# Editing a minibinder against an Acinetobacter DUF5677 protein

Our target is a DUF5677 domain-containing protein from Acinetobacter.

Here is its sequence: MVYVALQVLLCHNSHWDFNSAFTLARNLMECYQTFFYLCIDKISEDEALARKNLFNYHDFISREKLFKEIGKEEPDKDLKDQLIKELTSTKYFQNLEEKQQRHFLKGATAFFLSREEIEHKIGNSKSAFKVNYQLLSTYTHSFPMGFYKMFEPDRGTGVKTPIEEIYSAYALGLAEGYLKLAINNMLEIFPDLYDKLNKQDKDLLEIKNPL

And here is the starting minibinder: EYREQILKRFDDDGFWEILWAMVFKVAAIYFFASGNDDDDDDDDAVEVFIRIIRIFIKIIKDRNKDFGDDDDDIDDRFDRRRKRFRDRDEFDVR

Co-folded model of the target and the binder:
Amino acid sequence: MVYVALQVLLCHNSHWDFNSAFTLARNLMECYQTFFYLCIDKISEDEALARKNLFNYHDFISREKLFKEIGKEEPDKDLKDQLIKELTSTKYFQNLEEKQQRHFLKGATAFFLSREEIEHKIGNSKSAFKVNYQLLSTYTHSFPMGFYKMFEPDRGTGVKTPIEEIYSAYALGLAEGYLKLAINNMLEIFPDLYDKLNKQDKDLLEIKNPL
Amino acid sequence: EYREQILKRFDDDGFWEILWAMVFKVAAIYFFASGNDDDDDDDDAVEVFIRIIRIFIKIIKDRNKDFGDDDDDIDDRFDRRRKRFRDRDEFDVR
């Protein structure tokens, strides 16, 4: 589905679209947070399983809600019961307070941690995350500043204004930052990959040698 | 040591889908952020960004057994547009 959507976007006549770049940068940020949360975080096997189970349960509940709204598909009750059994089977879940257990069993949330808490575990500042996320959301939701920029006289010329150049560099910089984080995570997990990189690639990725 | 515990998490195909989703999101960001950009001002930054994407893709292909295609055509396509200073001489080393 995501692949098909990208193919449609790439088949359009090439044009600059700052709002789409910011929406995708926010989605990339969230995608890396999910990757770190499920795959990379240094936690017990029991907690890792609990996180995966909640994520899968949320995905099921979200699909169930959508299909009920369009009125056709019956929920898979056996799968739902299995997902609930898996979610409640971990010590991590069983050690939650009963209020929290009831909350997560509603299936409305995919994570035990907030996005700010996940970013802190990644090693990023909570305040920097809040600023970045708010800025990206401002242009995604047609906030007045973003709306006025779409109607500026030189937007239809194909030439970037100085502000559009700043925001383009910002979106690319965020994408580069999260991509470097993912590469470094993979190199830590699979150390043999380190030997497949030359010195320039290692310097580019900011892989630090000890001092 | 959590490394072996983390390695088990990559037995799930869903985690490789997350990594490929990151690749496609990064490529789409590049497309929309650079648009009809003037290549003169951003050539070095764009080339750095593309190189990082290639490294990420190579890592994913090296470790994702379900992606059995050892496809160099994608890298060749990018390199054909970048036939600059040291493309042939270093590329034809051997």

Every structure and outcome we discuss comes from computation, and none has been measured.

## Gln5→His and Gly35→Ser

Gln5→His with Gly35→Ser appears inconsequential for predicted binding, so the starting design remains the current lead. Histidine rests against target Glu45 just as glutamine does, and binder position 35 only grazes the target in either form.

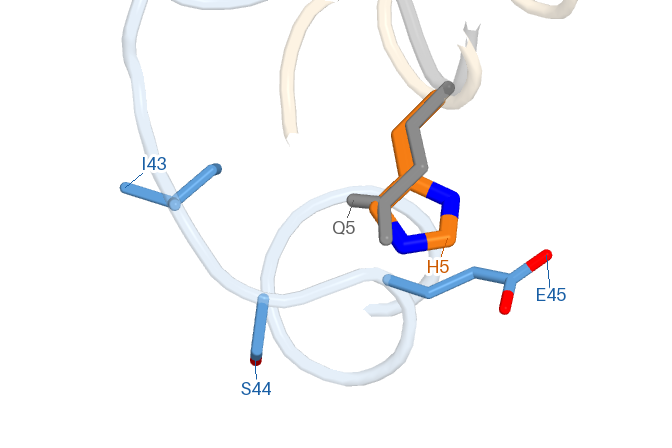
Gln5→His near target Ile43, Ser44 and Glu45, with the old side chain gray, the new one orange and target residues blue. In every panel, a dashed line is a polar contact in that particular model; only those that persist from model to model count as bonds in the text.

## Leu7→Arg, Ala33→Val and Ile52→Leu

Versus the current lead, the candidate with Leu7→Arg, Ala33→Val and Ile52→Leu is predicted to be the stronger binder, and we carry all three forward.

Each position keeps its packing partners on the target: Ile189 and Phe190 for Arg7, Ser168 and Leu172 for Val33, and Glu176, Leu179, Lys180 and Leu204 for Leu52. Position 33 even loses its backbone hydrogen bonds. These contacts don't explain the gain, and we can't credit any one edit.

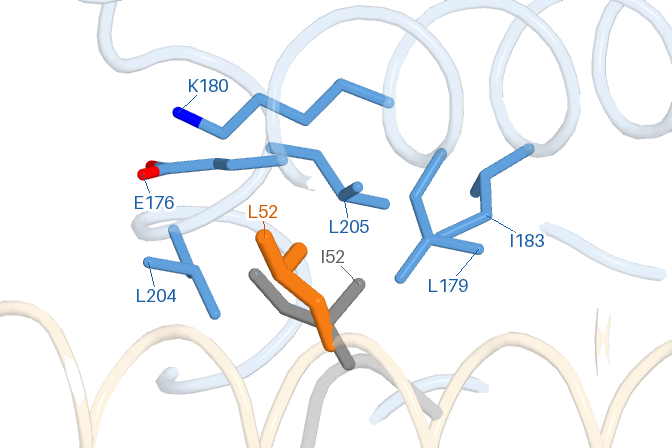
Ile52→Leu among target Glu176, Leu179, Lys180, Ile183 and Leu204.

## Tyr2→Leu and Asp11→Val

Tyr2→Leu with Asp11→Val makes predicted binding weaker, so we drop both. In the binder's first helix, tyrosine spans target Lys42 and Ile43, while the smaller leucine reaches only Lys42. Valine gives up Asp11's faint touch on target Phe190. Losing the broad ring is a plausible cause, though it isn't isolated.

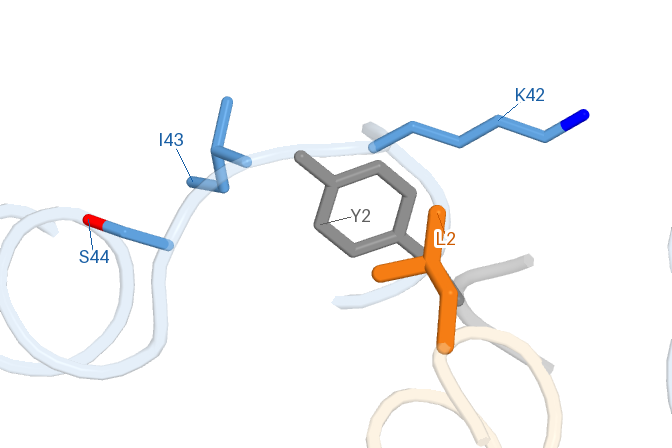
Tyr2→Leu beside target Lys42, Ile43 and Ser44.

## Val33→Glu and Ile53→Met

Now Val33→Glu and Ile53→Met in the binder: likely on par with the current lead in predicted affinity, and neither is kept. Glutamate largely gives up valine's packing against target Ser168 and Leu172, while either residue at 53 just brushes target Leu179. So the valine's contacts may be dispensable.

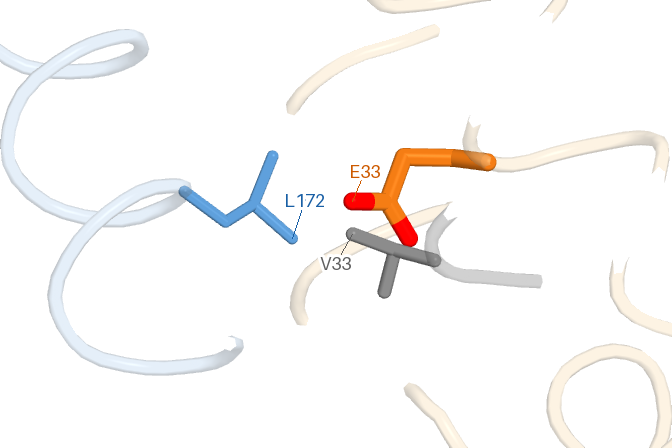
Val33→Glu near target Leu172, with the old binder laid onto the new pose.

## Asp41→Ser and Phe49→Val

Assuming the binder acquires Asp41→Ser and Phe49→Val, we expect a more stable complex. This candidate becomes the current lead.

Binder position 41 is in a loop, with no lasting target contact before or after. In the third helix, Phe49 lies against target Leu172, Ala175 and Glu176, and valine keeps only Leu172. Elsewhere, binder Arg51 gains a hydrogen bond to the backbone of target Gln200. Perhaps removing the ring lets the helix settle, or perhaps the very acidic loop benefits from losing a charge.

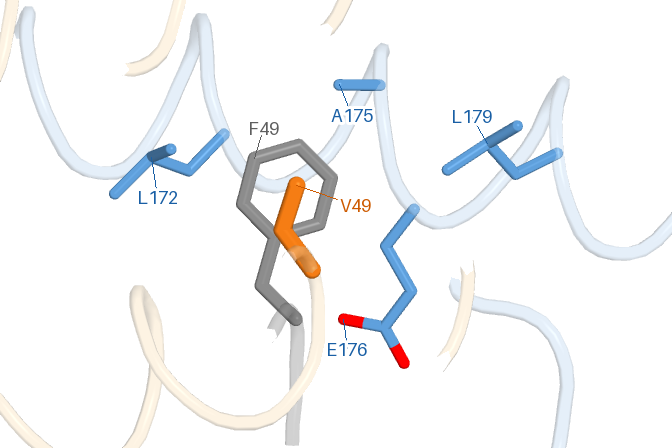
Phe49→Val beside target Leu172, Ala175, Glu176 and Leu179.

## Arg9→Gln and Leu52→Ile

Arg9→Gln with Leu52→Ile appears severely detrimental to predicted binding, and we discard the pair. From the first helix, Arg9 hydrogen-bonds to the target backbone at Cys39, Asp41 and Ile43. Glutamine, shorter and with fewer donors, makes none of those bonds. Returning to Ile52 also loses contact with target Ile183. The arginine looks like the larger loss, but both could contribute.

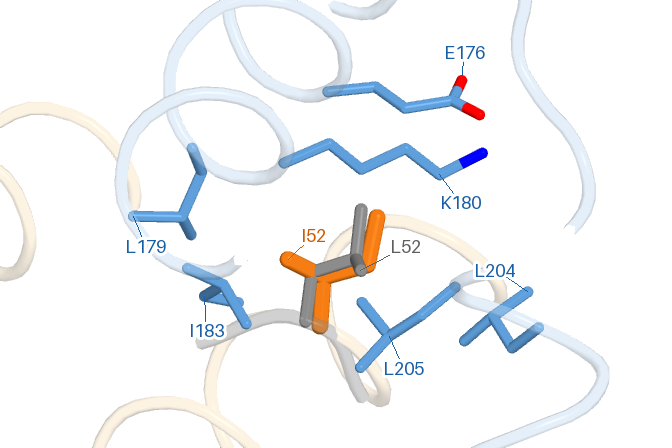
Leu52→Ile among target Glu176, Leu179, Lys180, Ile183 and Leu204.

## Gln5→His and Phe10→His

Versus the current lead, the Gln5→His and Phe10→His candidate is predicted to be the weaker binder, so we pass it over.

Binder Phe10 sits in a hydrophobic patch formed by target Phe35, Cys39, Ile40 and Met186. The more polar histidine leaves it for target Ile189 and Phe190. His5 adds a hydrogen bond to target Glu45 and seems harmless in our first candidate, so suspicion falls on position 10.

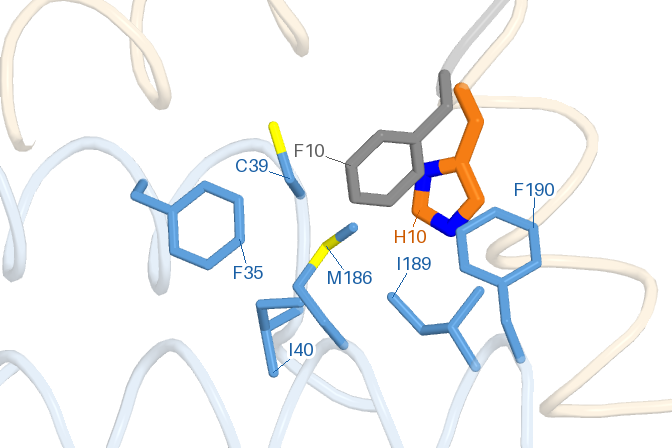
Phe10→His among target Phe35, Cys39, Ile40, Met186, Ile189 and Phe190.

## Arg7→Val, Val49→Leu and Asp89→Thr

Arg7→Val, Val49→Leu and Asp89→Thr make no real difference to predicted binding, and the current lead stays. Val7 still touches target Phe190 but loses arginine's packing and backbone hydrogen bond at target Ile189, so that bond seems optional. Leu49 trades target Leu172 for Ala175, and binder position 89 stays off the interface.

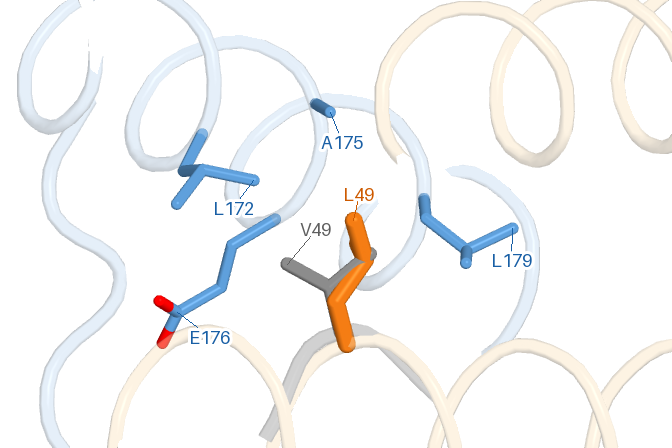
Val49→Leu near target Leu172, Ala175, Glu176 and Leu179.

## Arg7→Glu, Arg9→Lys and Ile55→Leu

Next, Arg7→Glu, Arg9→Lys and Ile55→Leu: by prediction, a far poorer binder than the current lead. We keep none.

Lys9 preserves the charge, but swaps arginine's hydrogen bonds for a bond to the backbone of target Leu38. Glu7 lets go of target Ile189, while Leu55 keeps target Ile183 and Asp201 and adds Leu205. Both candidates lacking Arg9 fare badly, suggesting that its forked guanidinium group matters beyond its charge. The new acid at 7 may hurt too.

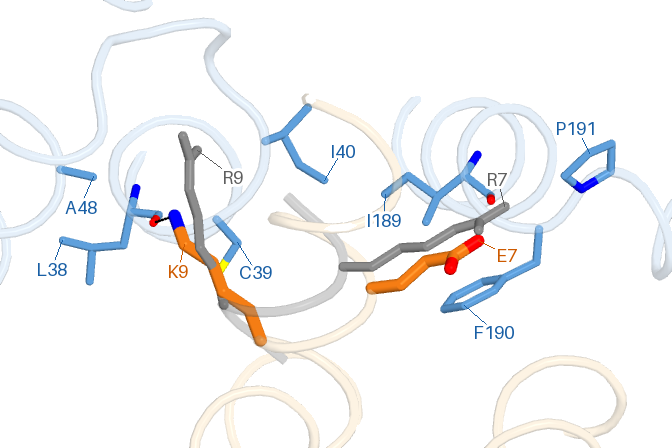
Arg9→Lys and Arg7→Glu with target Leu38, Cys39, Ile189 and Phe190.

## Tyr2→Arg, Ile18→Leu and Glu90→Ala

If the binder acquires Tyr2→Arg, Ile18→Leu and Glu90→Ala, we expect a less stable complex, so these are dropped. Where tyrosine covers target Lys42 and Ile43, arginine only skims Ile43. In the second helix, Leu18 keeps target Phe35 and adds Thr34, and binder position 90 has no steady contact. Again, a setback accompanies losing Tyr2, which hints that its ring is useful.

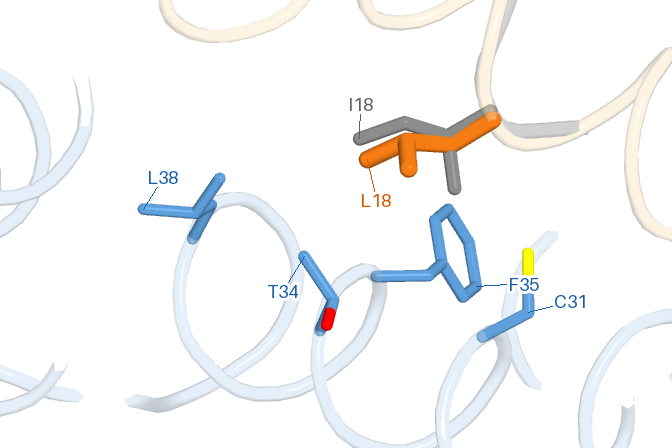
Ile18→Leu beside target Cys31, Thr34, Phe35 and Leu38.

## Phe31→Ala, Phe56→Tyr and Arg86→Ser

Phe31→Ala, Phe56→Tyr and Arg86→Ser appear inconsequential for modelled binding and aren't carried forward. Binder positions 31 and 86 hold no steady target contact in either design. In the third helix, Tyr56 meets target Leu179, Ala182 and Ile183 as phenylalanine does, so there seems to be room for its hydroxyl.

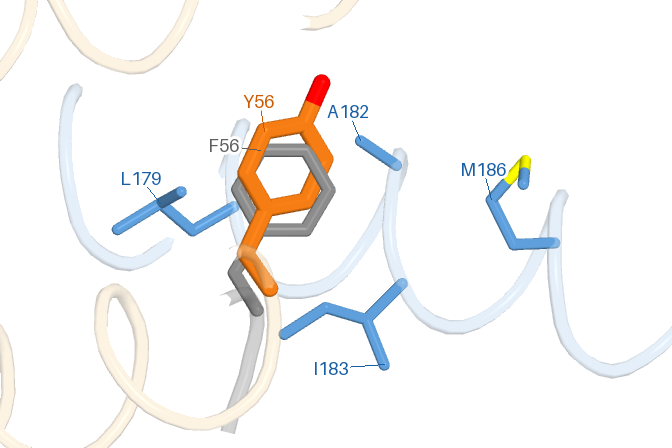
Phe56→Tyr beside target Leu179, Ala182, Ile183 and Met186.

## Met22→Ala and Phe56→Met

Versus the current lead, the Met22→Ala and Phe56→Met candidate is predicted to bind about equally well, so we change nothing. Flexible, nonpolar Met56 keeps the ring's partners. In the second helix, Met22 reaches target Leu28, Cys31, Tyr32 and Ala182, whereas alanine scarcely meets Leu28 and Cys31. The contacts don't show why that loss is tolerated.

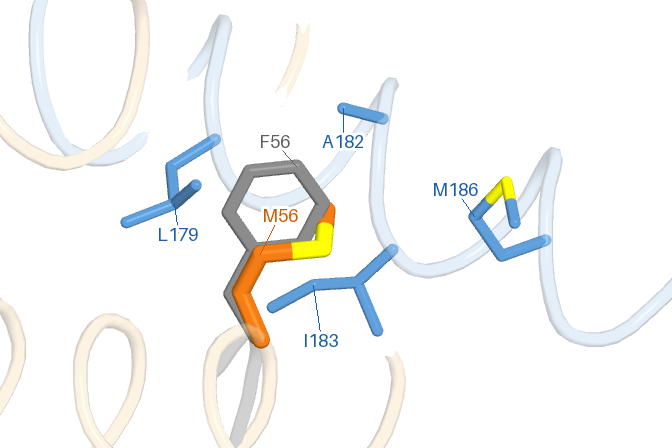
Phe56→Met beside target Leu179, Ala182, Ile183 and Met186.

## Ile6→Asn and Phe10→Asn

Ile6→Asn with Phe10→Asn makes predicted binding much weaker, and we discard both. These positions lie a turn apart on the binder's first helix. Asn6 loses target Ile40 and hardly reaches Ile189. Asn10 exchanges phenylalanine's whole hydrophobic patch for a hydrogen bond to the backbone of target Cys39. That bond probably can't repay the loss of so much buried nonpolar surface.

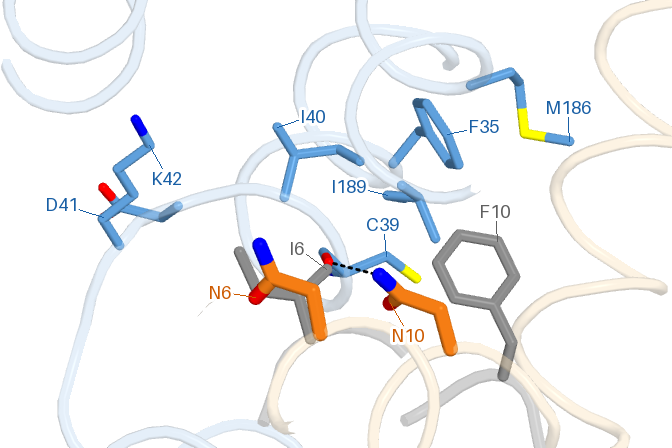
Phe10→Asn and Ile6→Asn with target Phe35, Cys39, Ile40, Met186 and Ile189.

## Ile29→Val, Asp75→Leu and Asp87→Ala

Now Ile29→Val, Asp75→Leu and Asp87→Ala: predicted to be a poorer binder than the current lead, and set aside. In the second helix, Val29 retains target Leu24, Ala25 and Ala171, and the other edited positions lie off the interface. However, binder Val26 and Val49 lose target Ala175 and Leu172, respectively. Packing may loosen nearby, but the cause is unclear.

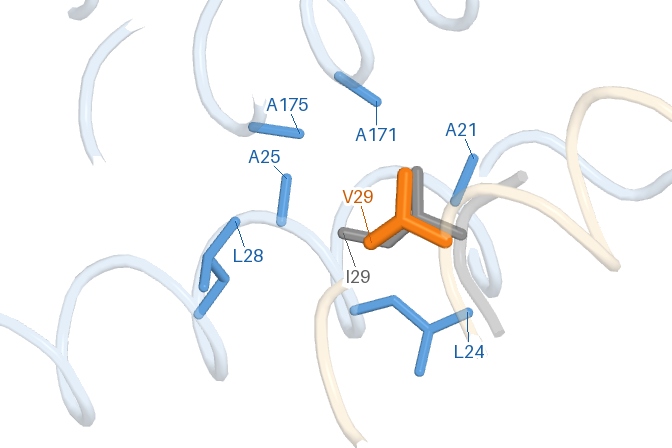
Ile29→Val among target Leu24, Ala25, Leu28, Ala171 and Ala175.

## Asp42→Leu and Val48→Arg

Assuming the binder acquires Asp42→Leu and Val48→Arg, we expect a more stable complex, and this candidate becomes the current lead.

In the binder's loop, Asp42 has no steady partner, but leucine settles onto target Ser168 and Ala169. In the third helix, Arg48 keeps valine's packing against target Glu176 and Leu204 and adds a salt bridge to Glu176. Its hydrocarbon stem and charged tip seem to suit that mixed surface. Either edit, or both, could supply the gain.

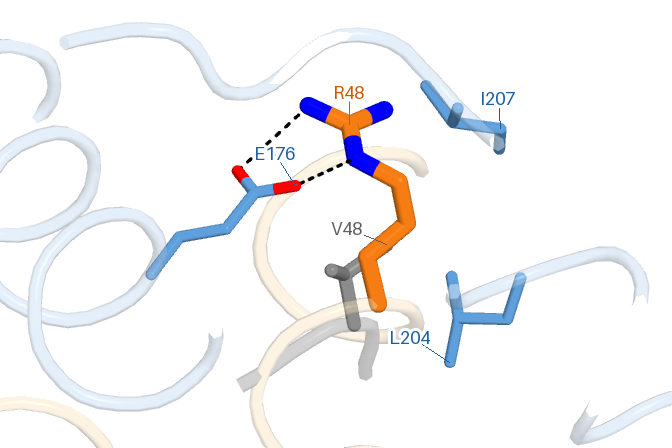
Val48→Arg beside target Glu176, Leu204 and Ile207.

## Met22→Ile, Asn36→Arg and Phe56→Leu

Met22→Ile, Asn36→Arg and Phe56→Leu appear inconsequential for predicted binding, so the current lead stands. Ile22 keeps target Tyr32 but trades Leu28 and Ala182 for Cys31 and Phe35. Leu56 also loses target Ala182. Arg36 replaces a backbone hydrogen bond to target Lys160 with salt bridges to target Asp17 and Glu164. Gains and losses may cancel, or water may compete for those charges.

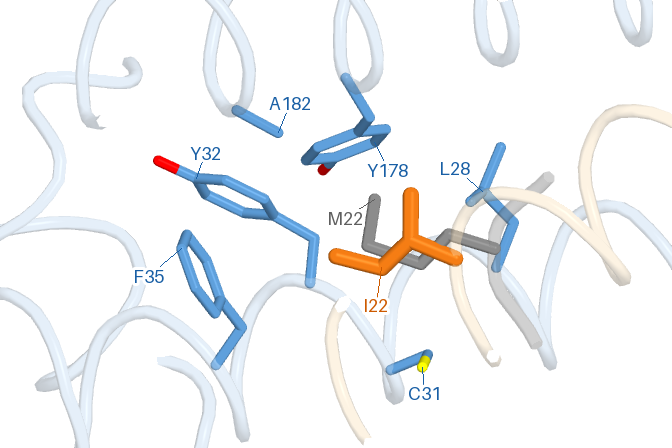
Met22→Ile among target Leu28, Cys31, Tyr32, Phe35 and Ala182.

## Met22→Ile and Arg63→Val

Versus the current lead, the Met22→Ile and Arg63→Val candidate is predicted to be about as good a binder, and we don't adopt it. Ile22 makes the same exchange of partners. In the third helix, Val63 touches target Phe190 as arginine does, suggesting that this contact needs no charge.

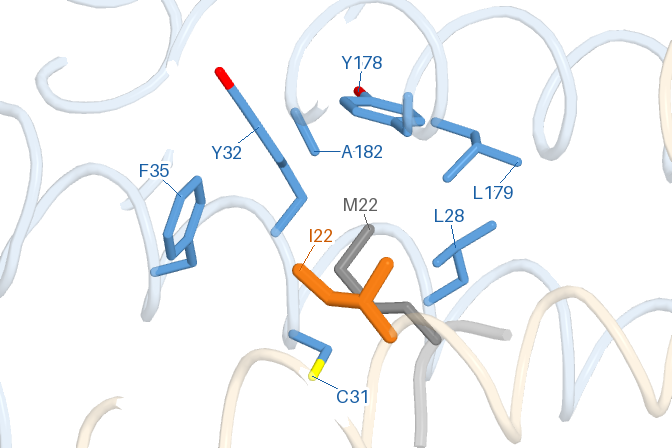
Met22→Ile with target Leu28, Cys31, Tyr32, Phe35, Leu179 and Ala182.

## Leu19→Phe, Asp37→Pro and Asp62→Leu

Leu19→Phe, Asp37→Pro and Asp62→Leu make predicted binding much weaker, and all are dropped.

Phe19 keeps target Phe35 and Met186 and adds Ala182, yet binder Lys25, Ile29 and Phe32, further along the second helix, lose contacts. Pro37 removes the loop's salt bridge to target Lys160, and Leu62 shifts from target Leu193 to Lys196. The larger ring may displace the helix, or proline may distort the loop, and we can't separate these effects from the lost salt bridge.

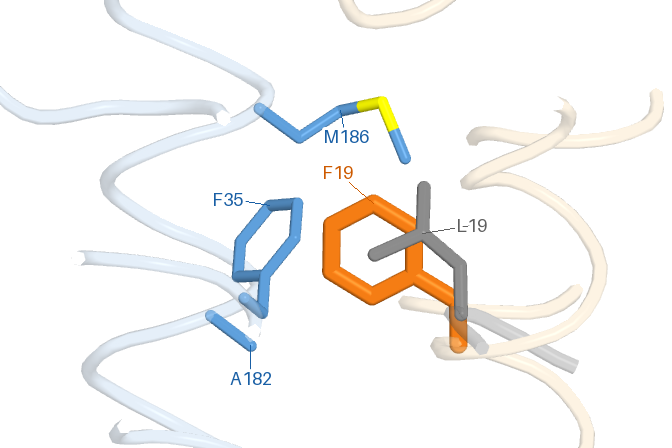
Leu19→Phe beside target Phe35, Ala182 and Met186.

## The design with Leu7→Arg, Ala33→Val, Asp41→Ser, Asp42→Leu, Val48→Arg, Phe49→Val and Ile52→Leu

These edits give our best design overall. It is predicted to bind far better than the start, with a confidently modelled interface.

Here is its sequence: EYREQIRKRFDDDGFWEILWAMVFKVAAIYFFVSGNDDDDSLDDAVERVIRLIRIFIKIIKDRNKDFGDDDDDIDDRFDRRRKRFRDRDEFDVR

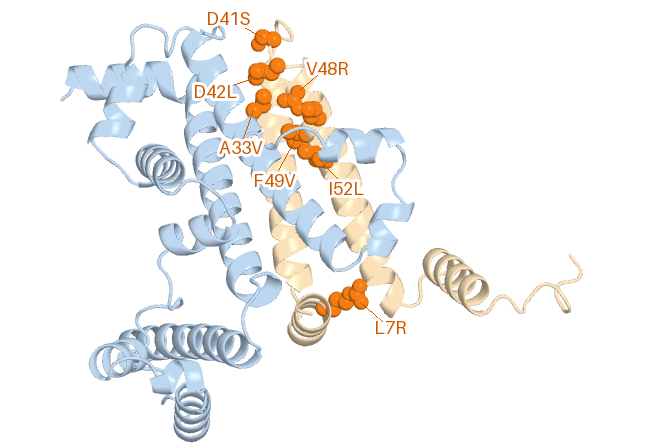
The whole final complex, target pale blue and binder pale orange, with side chains that differ from the start as orange spheres.

So what does this target want? On the binder's first helix, the predictions favor hydrophobic Ile6 and Phe10 against the patch around target Cys39, Met186 and Ile189. They also favor Tyr2 across target Lys42 and Ile43, and Arg9 donating hydrogen bonds to the target backbone.

On the second helix, they favor keeping aliphatic Leu19 against target Phe35 and Met186, and Ile29 against target Leu24 and Ala25. In the following loop, they favor acidic Asp37 by target Lys160 and nonpolar Leu42 by target Ala169. On the third helix, they favor Arg48 paired with target Glu176, an aliphatic residue at 49, and Leu52 reaching target Ile183. Binder positions 22 and 56 accept several largely nonpolar shapes.

Because the edits come in groups, each preference is an inference. With that caution, the predictions favor avoiding polar residues at binder positions 6 and 10, loss of the ring at 2, and replacement of Arg9, even by lysine.